# Reading a nanobody interface, one step at a time

The target is an HPt domain-containing protein from Desulfosarcina.

Target sequence: MNFQELAEELGLEEEDYRELIELFMETGQADLSQLKTALDAGDAETVSRRAHTLCGSSGNMRLMKLHETAKRIELAADDGRLDNLSDDLNALEEGFANIARSLQG

Starting nanobody, numbered straight along the chain: QVQLQESGGGLVQAGGSLRLSCAASEHLDPGTTVGWFRQAPGKEREFVAAILWAIGRTYYADSVKGRFTISRDNAKRTQYLQMSSLKPEDTAVYYCAAMKLPIGPISVDDVDYWGQGTQVTVSS

Computed backbone of the complex, before any changes:
Amino acid sequence: MNFQELAEELGLEEEDYRELIELFMETGQADLSQLKTALDAGDAETVSRRAHTLCGSSGNMRLMKLHETAKRIELAADDGRLDNLSDDLNALEEGFANIARSLQG
Amino acid sequence: QVQLQESGGGLVQAGGSLRLSCAASEHLDPGTTVGWFRQAPGKEREFVAAILWAIGRTYYADSVKGRFTISRDNAKRTQYLQMSSLKPEDTAVYYCAAMKLPIGPISVDDVDYWGQGTQVTVSS
């Protein structure tokens, strides 16, 4: 993951982008955890709300793979369809793990 | 849905100062940019100033640079526009706005949420 390129796309210094991505990770991991719990409970409304939040925040950070994955989950949850979201959930988890690794190095 | 509540508009003499305030009803995402647009009679709504909520980076239209200062109070979820050295051409309705991080020049098409507007009138 190239934070310098993402920062330049947004007109930010890399240091500023890294600060924003750290804040995104804190709130986004909490949203993901709540989304997982709601999915296990069959609570489509909460799945939709948490996915919507992740969709918006990841889009703001130009994390487009996360953004598109969250959007698919939101749309499925809006239709009440929770039965085929495990691949998308795994993709969200991998996305957050990749960002965490990039912040480390 | 975010609600934006403006205050602080009014009548002021040229050369004077005014401070506008805008409070957000709920939590703002780290990548949220908040700011002000203005619309003079018969003119299109134009960008004035913005601040990236999480880190405080500021953006200004050329016409207000050096005269206007935008700031925010994180605890109150409130942004402020300090306007100094006001000119008659600053007369407009000022709208509080919330939008995503800008990619290019900030425009009305970027705005997700608008306030209702507050009138600023600068007399000569």

Everything said here about structure or binding comes from a model's prediction; none of it has been measured in a laboratory.

## The binding loops, before a firm pose

The starting design is our first baseline. The first step makes two replacements in CDR3, the nanobody's third binding loop: leucine 101 to serine and proline 102 to isoleucine. What do the old residues touch? We can't say, because the model doesn't place this baseline on the target with any confidence. With both changes in, the nanobody is predicted to bind worse, and the baseline stays. Serine is smaller and more polar than leucine, and isoleucine lacks proline's rigid ring, but the variant has no dependable placement either, so contacts can't explain the result.

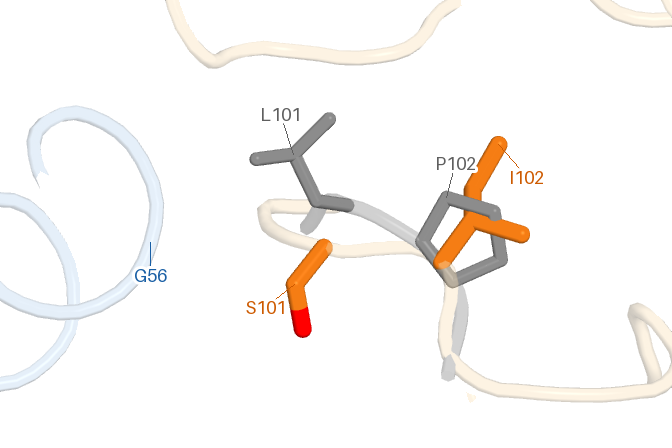
Leucine 101 to serine and proline 102 to isoleucine, near the target's Gly56; old side chains are gray, new ones orange and target residues blue, with the old binder laid onto the new pose. These views use one predicted model apiece and draw its polar contacts as dashes; the description keeps to bonds found in a majority of the models.

From the same baseline, the next step pairs threonine 32 to glutamate, in CDR1, with isoleucine 55 to alanine, in CDR2. The old contacts are still unknown. Predicted affinity falls, so neither replacement is kept. Glutamate brings a negative charge and alanine gives up most of isoleucine's oily bulk. Either could hurt, but the pose is too uncertain to say which does.

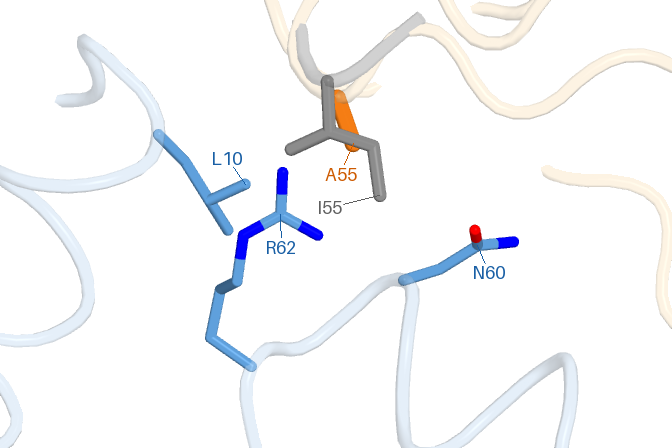
Isoleucine 55 to alanine, with the target's Leu10, Asn60 and Arg62 drawn and the old binder laid onto the new pose.

Threonine 32 changes again, this time to proline, together with leucine 52 to phenylalanine in CDR2. Again there is no reliable picture of what the old side chains meet. By the model, this version is less likely to bind, and the baseline holds. Proline restricts the backbone and phenylalanine is bulkier than leucine, so a poorer loop fit is possible, though no trusted contact confirms it.

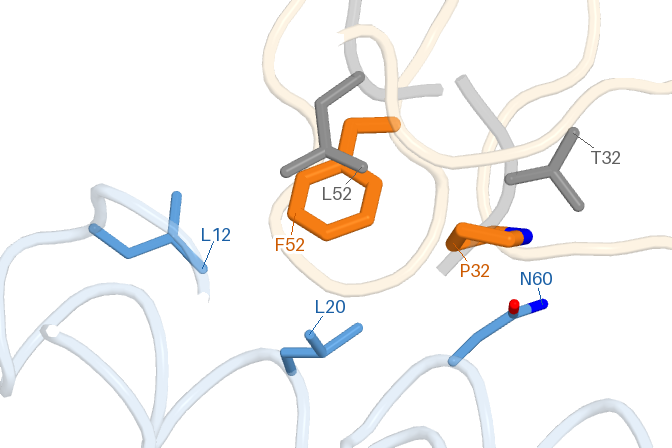
Leucine 52 to phenylalanine and threonine 32 to proline, with the target's Leu12, Leu20 and Asn60.

Now CDR1 and CDR3 change together: aspartate 29 to lysine, which flips a charge, and proline 102 to tyrosine, which adds a large aromatic ring. The baseline's contacts at both positions remain unresolved. The pair is predicted to bind more weakly and is dropped. The new contacts are just as unclear, so the cause stays open.

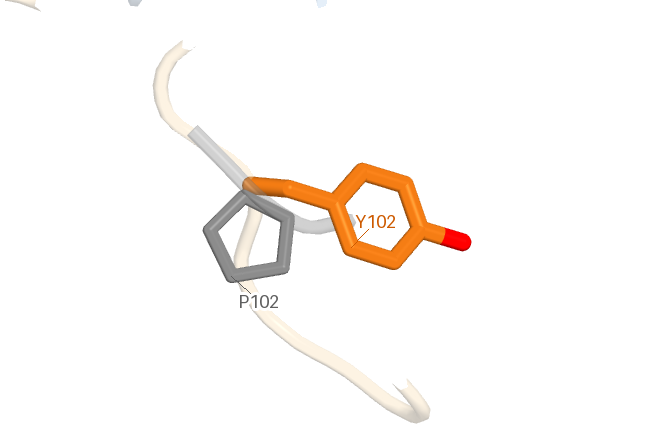
Proline 102 to tyrosine, with the old binder laid onto the new pose; no target residue is close enough to be drawn.

The next step is broader. In CDR2, leucine 52 becomes proline and tyrosine 59 becomes isoleucine; in CDR3, leucine 101 becomes isoleucine and proline 102 becomes asparagine. None of the old residues has a dependable contact to report. Predicted affinity drops, and we return to the baseline. Gaining a proline in one loop and losing one in another may well disturb both shapes, but four changes at once can't be untangled.

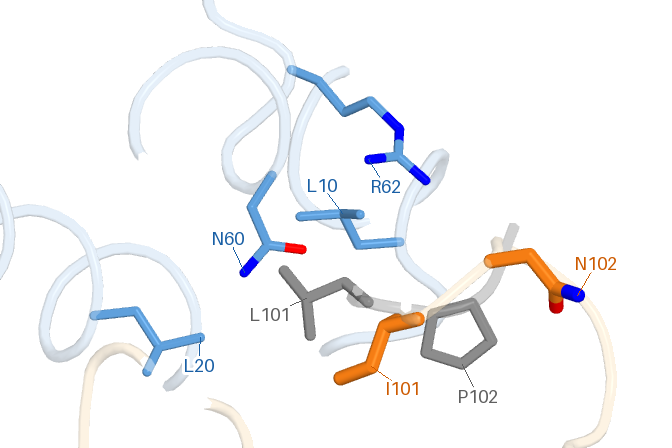
Leucine 101 to isoleucine and proline 102 to asparagine, with the target's Leu10, Leu20, Asn60 and Arg62.

## CDR1 and the Phe24–Met61 surface

Here are three replacements: aspartate 29 to leucine and proline 30 to isoleucine in CDR1, and isoleucine 103 to tryptophan in CDR3. Aspartate is charged, while all three newcomers are largely oily. The old contacts are, once more, unknown. This design is predicted to bind better than the baseline, and it becomes the new one.

It also comes with a pose we can read. Leu29 lies against the target's Gly56. Ile30 nestles against the target's Phe24 and Met61, while its backbone hydrogen-bonds to the target's Asn60. Trp103 rests on the target's Glu9 and Leu10. Oily side chains meeting an oily patch is a plausible reason, though the three arrive together and share the credit.

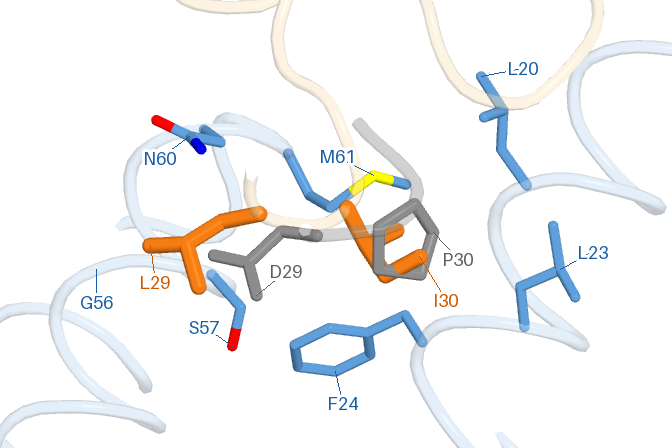
Proline 30 to isoleucine and aspartate 29 to leucine, with the target's Phe24, Gly56, Asn60 and Met61 among the residues drawn.

With this baseline, CDR2 comes into view. Isoleucine 55 sits against the target's Asp16, Glu19 and Leu20, and tyrosine 59 lightly grazes the target's Leu10, Gly11 and Leu12. The step takes isoleucine 55 to alanine and tyrosine 59 to glycine. Predicted affinity falls a long way, and the confident placement disappears. Both replacements strip away side chain, so lost packing is the likely reason, with Ile55 having more to lose.

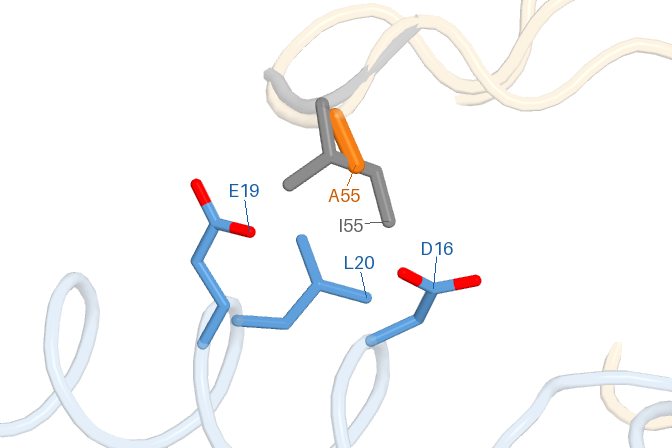
Isoleucine 55 to alanine, with the target's Asp16, Glu19 and Leu20; the variant is laid onto the earlier design's pose.

Back in CDR1, isoleucine 30 goes to valine, and threonine 32 goes to aspartate. Ile30 holds the Phe24 and Met61 contacts we have just met, and Thr32 hydrogen-bonds to the target's Asn60. The pair is less likely to bind, by the model, so the baseline remains. No firm contacts survive to be compared. Valine is a little shorter than isoleucine and aspartate adds a charge; either might upset this corner.

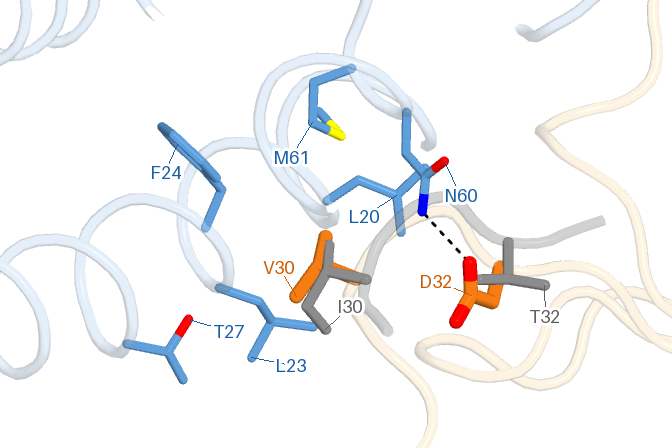
Isoleucine 30 to valine and threonine 32 to aspartate, with the target's Phe24, Asn60 and Met61 among the residues drawn.

## CDR2 against Leu20, CDR3 against Leu10

Next come leucine 28 to phenylalanine, at the edge of CDR1, and leucine 52 to isoleucine, in CDR2. Leu28 has no lasting contact with the target; Leu52 leans on the target's Leu12 and Leu20. Predicted affinity rises, and both replacements join the baseline. Yet the listed contacts don't move: Phe28 still touches nothing steadily, and Ile52 meets the same two leucines. The contacts therefore don't explain the gain.

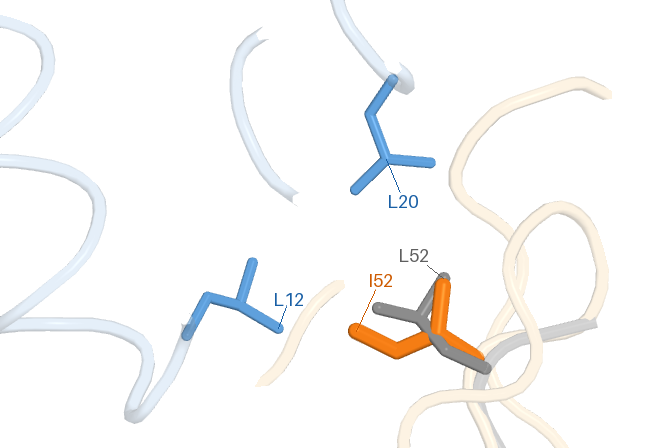
Leucine 52 to isoleucine, with the target's Leu12 and Leu20.

A larger step follows: tyrosine 59 to glutamine in CDR2, and in CDR3 leucine 101 to alanine, glycine 104 to asparagine and proline 105 to leucine. Tyr59 hydrogen-bonds to the backbone of the target's Leu10. Leu101 presses on the target's Leu10, Leu20 and Met61, and its backbone hydrogen-bonds with Asn60 and Arg62. Gly104 only skims Glu9, and Pro105 has no steady contact.

The result is predicted to bind more tightly, and is carried forward. Ala101 keeps only slight contact with the target, and Gln59 and Leu105 have none that lasts. Asn104, though, forms a backbone hydrogen bond with Leu10, and its side chain adds another to the backbone of Gly11. Pro102, itself unchanged, now lies against Leu10, Leu12 and Leu20. Meanwhile Thr32 loses its hydrogen bond to Asn60, Ile52 its contact with Leu12, and Lys100 its contact with Asn60. A rearranged CDR3 may account for the gain, but no single replacement can claim it.

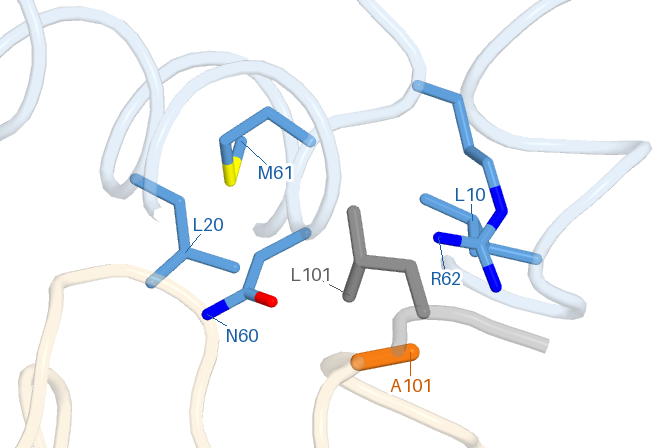
Leucine 101 to alanine, with the target's Leu10, Leu20, Asn60, Met61 and Arg62.

Isoleucine 52 to arginine and asparagine 104 to isoleucine come next. Ile52 rests on the target's Leu20, while Asn104 makes the bonds to Leu10 and Gly11 just described. With both replaced, the design is predicted to bind far worse, and the baseline stands. The pose is lost too. Arginine puts a charge beside a leucine, and isoleucine's side chain can't hydrogen-bond; both are likely costs.

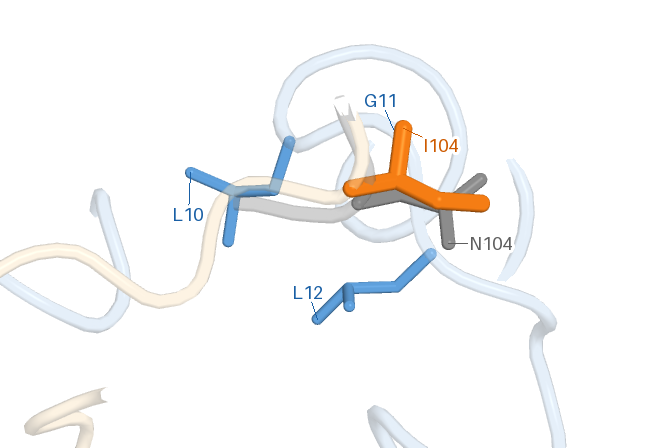
Asparagine 104 to isoleucine, with the target's Leu10, Gly11 and Leu12.

This step touches every loop: glycine 31 to leucine, isoleucine 55 to arginine and alanine 101 to leucine. Gly31 passes close to the target's Asn60 and Met61, Ile55 covers Asp16, Glu19 and Leu20, and Ala101 just reaches Leu10, Asn60 and Arg62. An arginine near two acids may sound attractive. The model, however, predicts a steep fall in affinity, and the trio is set aside. With no confident pose, we can only infer that any charge attraction fails to make up for the other changes, perhaps including the loss of Ile55's oily contact.

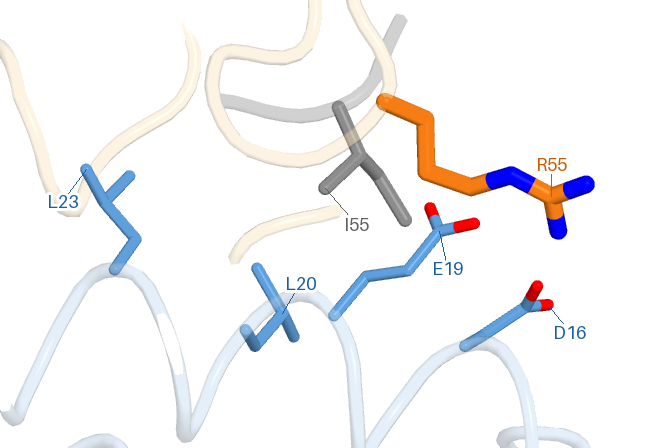
Isoleucine 55 to arginine, with the target's Asp16, Glu19, Leu20 and Leu23.

## The Gly56 contact and its surroundings

Leucine 29 to tyrosine is combined with alanine 54 to leucine. In the baseline, Leu29 sits against the target's Gly56, and Ala54 makes only slight contact with Leu20 and Leu23. The enlarged pair is much less likely to bind, by the model, and the baseline is unchanged. This time there are new contacts to inspect: Tyr29 hydrogen-bonds to the target's His52 and rests on Thr53, and Leu54 settles on Leu23. But Leu29's contact with Gly56 goes, and so does Ile52's with Leu20. Perhaps the added bulk disturbs the neighbouring fit.

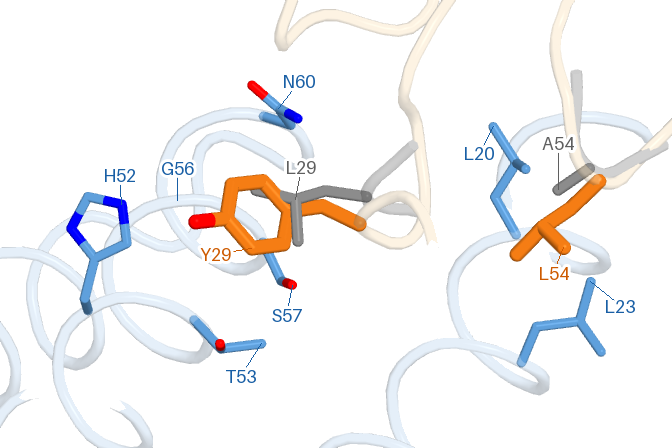
Leucine 29 to tyrosine and alanine 54 to leucine, with the target's Leu23, His52, Thr53 and Gly56 among the residues drawn.

Now leucine 29 goes to alanine, glycine 31 to alanine, and alanine 101 to aspartate. The old residues are familiar: Leu29 on Gly56, Gly31 near Asn60 and Met61, Ala101 near Leu10, Asn60 and Arg62. Predicted affinity again falls sharply, and nothing is kept. The variant has no trustworthy pose. Alanine offers less surface than leucine to cover Gly56, which may be part of the cost, but the other two changes can't be excluded.

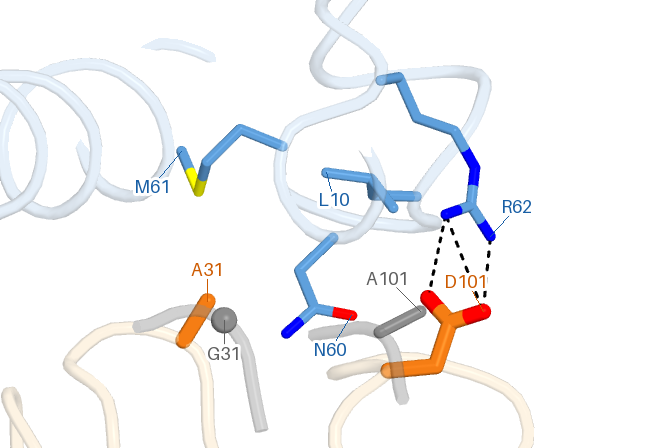
Alanine 101 to aspartate and glycine 31 to alanine, with the target's Leu10, Asn60, Met61 and Arg62.

## Arg57 and the floor of CDR3

Arginine 57 to threonine, lysine 100 to tyrosine and proline 102 to leucine make up the next step. Arg57, in CDR2, forms a salt bridge with the target's Asp16. Lys100 approaches Asn60 and Arg62, and Pro102 lies over Leu10, Leu12 and Leu20. Together the replacements are predicted to bind far more weakly, so the baseline keeps its residues. No reliable contacts remain. Threonine has no charge to pair with Asp16, a likely part of the loss.

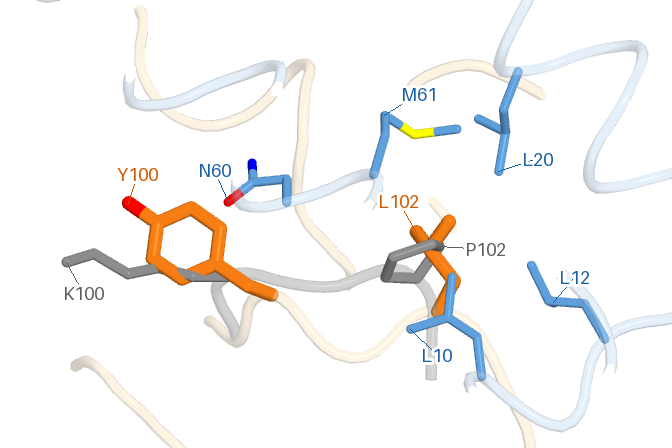
Proline 102 to leucine and lysine 100 to tyrosine, with the target's Leu10, Leu12, Leu20, Asn60 and Met61; the variant is laid onto the earlier design's pose.

Glutamine 59 to tyrosine restores the starting residue in CDR2, and tryptophan 103 to asparagine changes CDR3. Gln59 has no steady contact; Trp103 rests on the target's Leu10. This pair is predicted to bind better, and becomes the baseline. Oddly, the contacts look thin: Tyr59 comes just within reach of Leu12 and Asp16, and Asn103 only skirts Leu10. They don't explain the improvement.

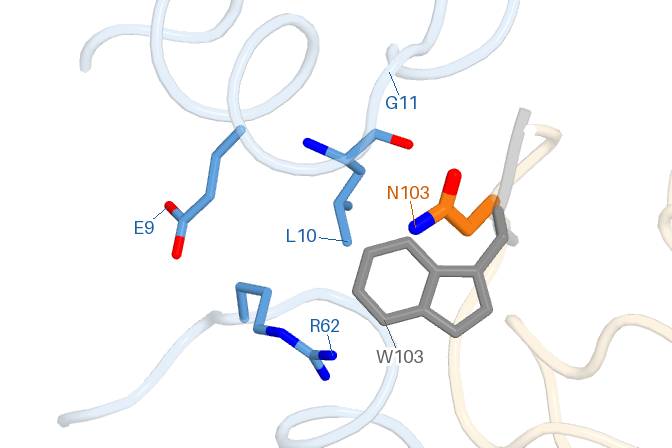
Tryptophan 103 to asparagine, with the target's Glu9, Leu10, Gly11 and Arg62.

That last baseline is the best design overall, predicted to bind far better than the starting one, and in a confident pose.

Final nanobody: QVQLQESGGGLVQAGGSLRLSCAASEHFLIGTTVGWFRQAPGKEREFVAAIIWAIGRTYYADSVKGRFTISRDNAKRTQYLQMSSLKPEDTAVYYCAAMKAPNNLISVDDVDYWGQGTQVTVSS

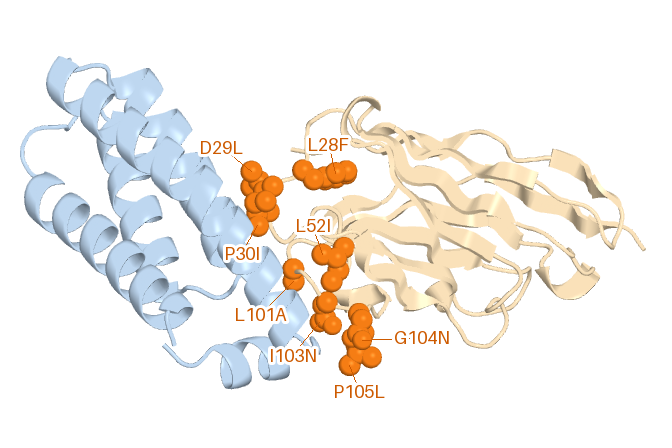
The whole final complex, with the target in pale blue, the binder in pale orange, and the side chains that differ from the start as orange spheres.

## What this target wants from a binder

The predictions favor an oily CDR1 tip. Leu29 covers the target's Gly56, and Ile30 meets Phe24 and Met61 while its backbone bonds to Asn60. Lysine, tyrosine and alanine at 29, and valine at 30, all appear in steps that fare worse.

In CDR2, they favor isoleucine at 52 and 55, both against the target's Leu20. Phenylalanine, proline and arginine at 52, and alanine and arginine at 55, come with losses. Arg57 suits Asp16 by charge, though only threonine is tried in its place.

In CDR3, Pro102 is worth keeping over the target's Leu10, Leu12 and Leu20: every replacement tried there belongs to a losing step. Asn104 looks useful for its hydrogen bonds to Leu10 and Gly11. Alanine at 101 arrives with a gain, while leucine or aspartate in its place arrives with a large loss. Positions 59 and 103 are less settled, since quite different residues there take part in gains.

So the advice is to keep medium-sized oily side chains on the leucine-rich surface, keep a positive charge by Asp16, and be wary of charge or extra bulk where the fit is close. Hold it with some doubt: every step combines replacements, so no single one is ever tested alone.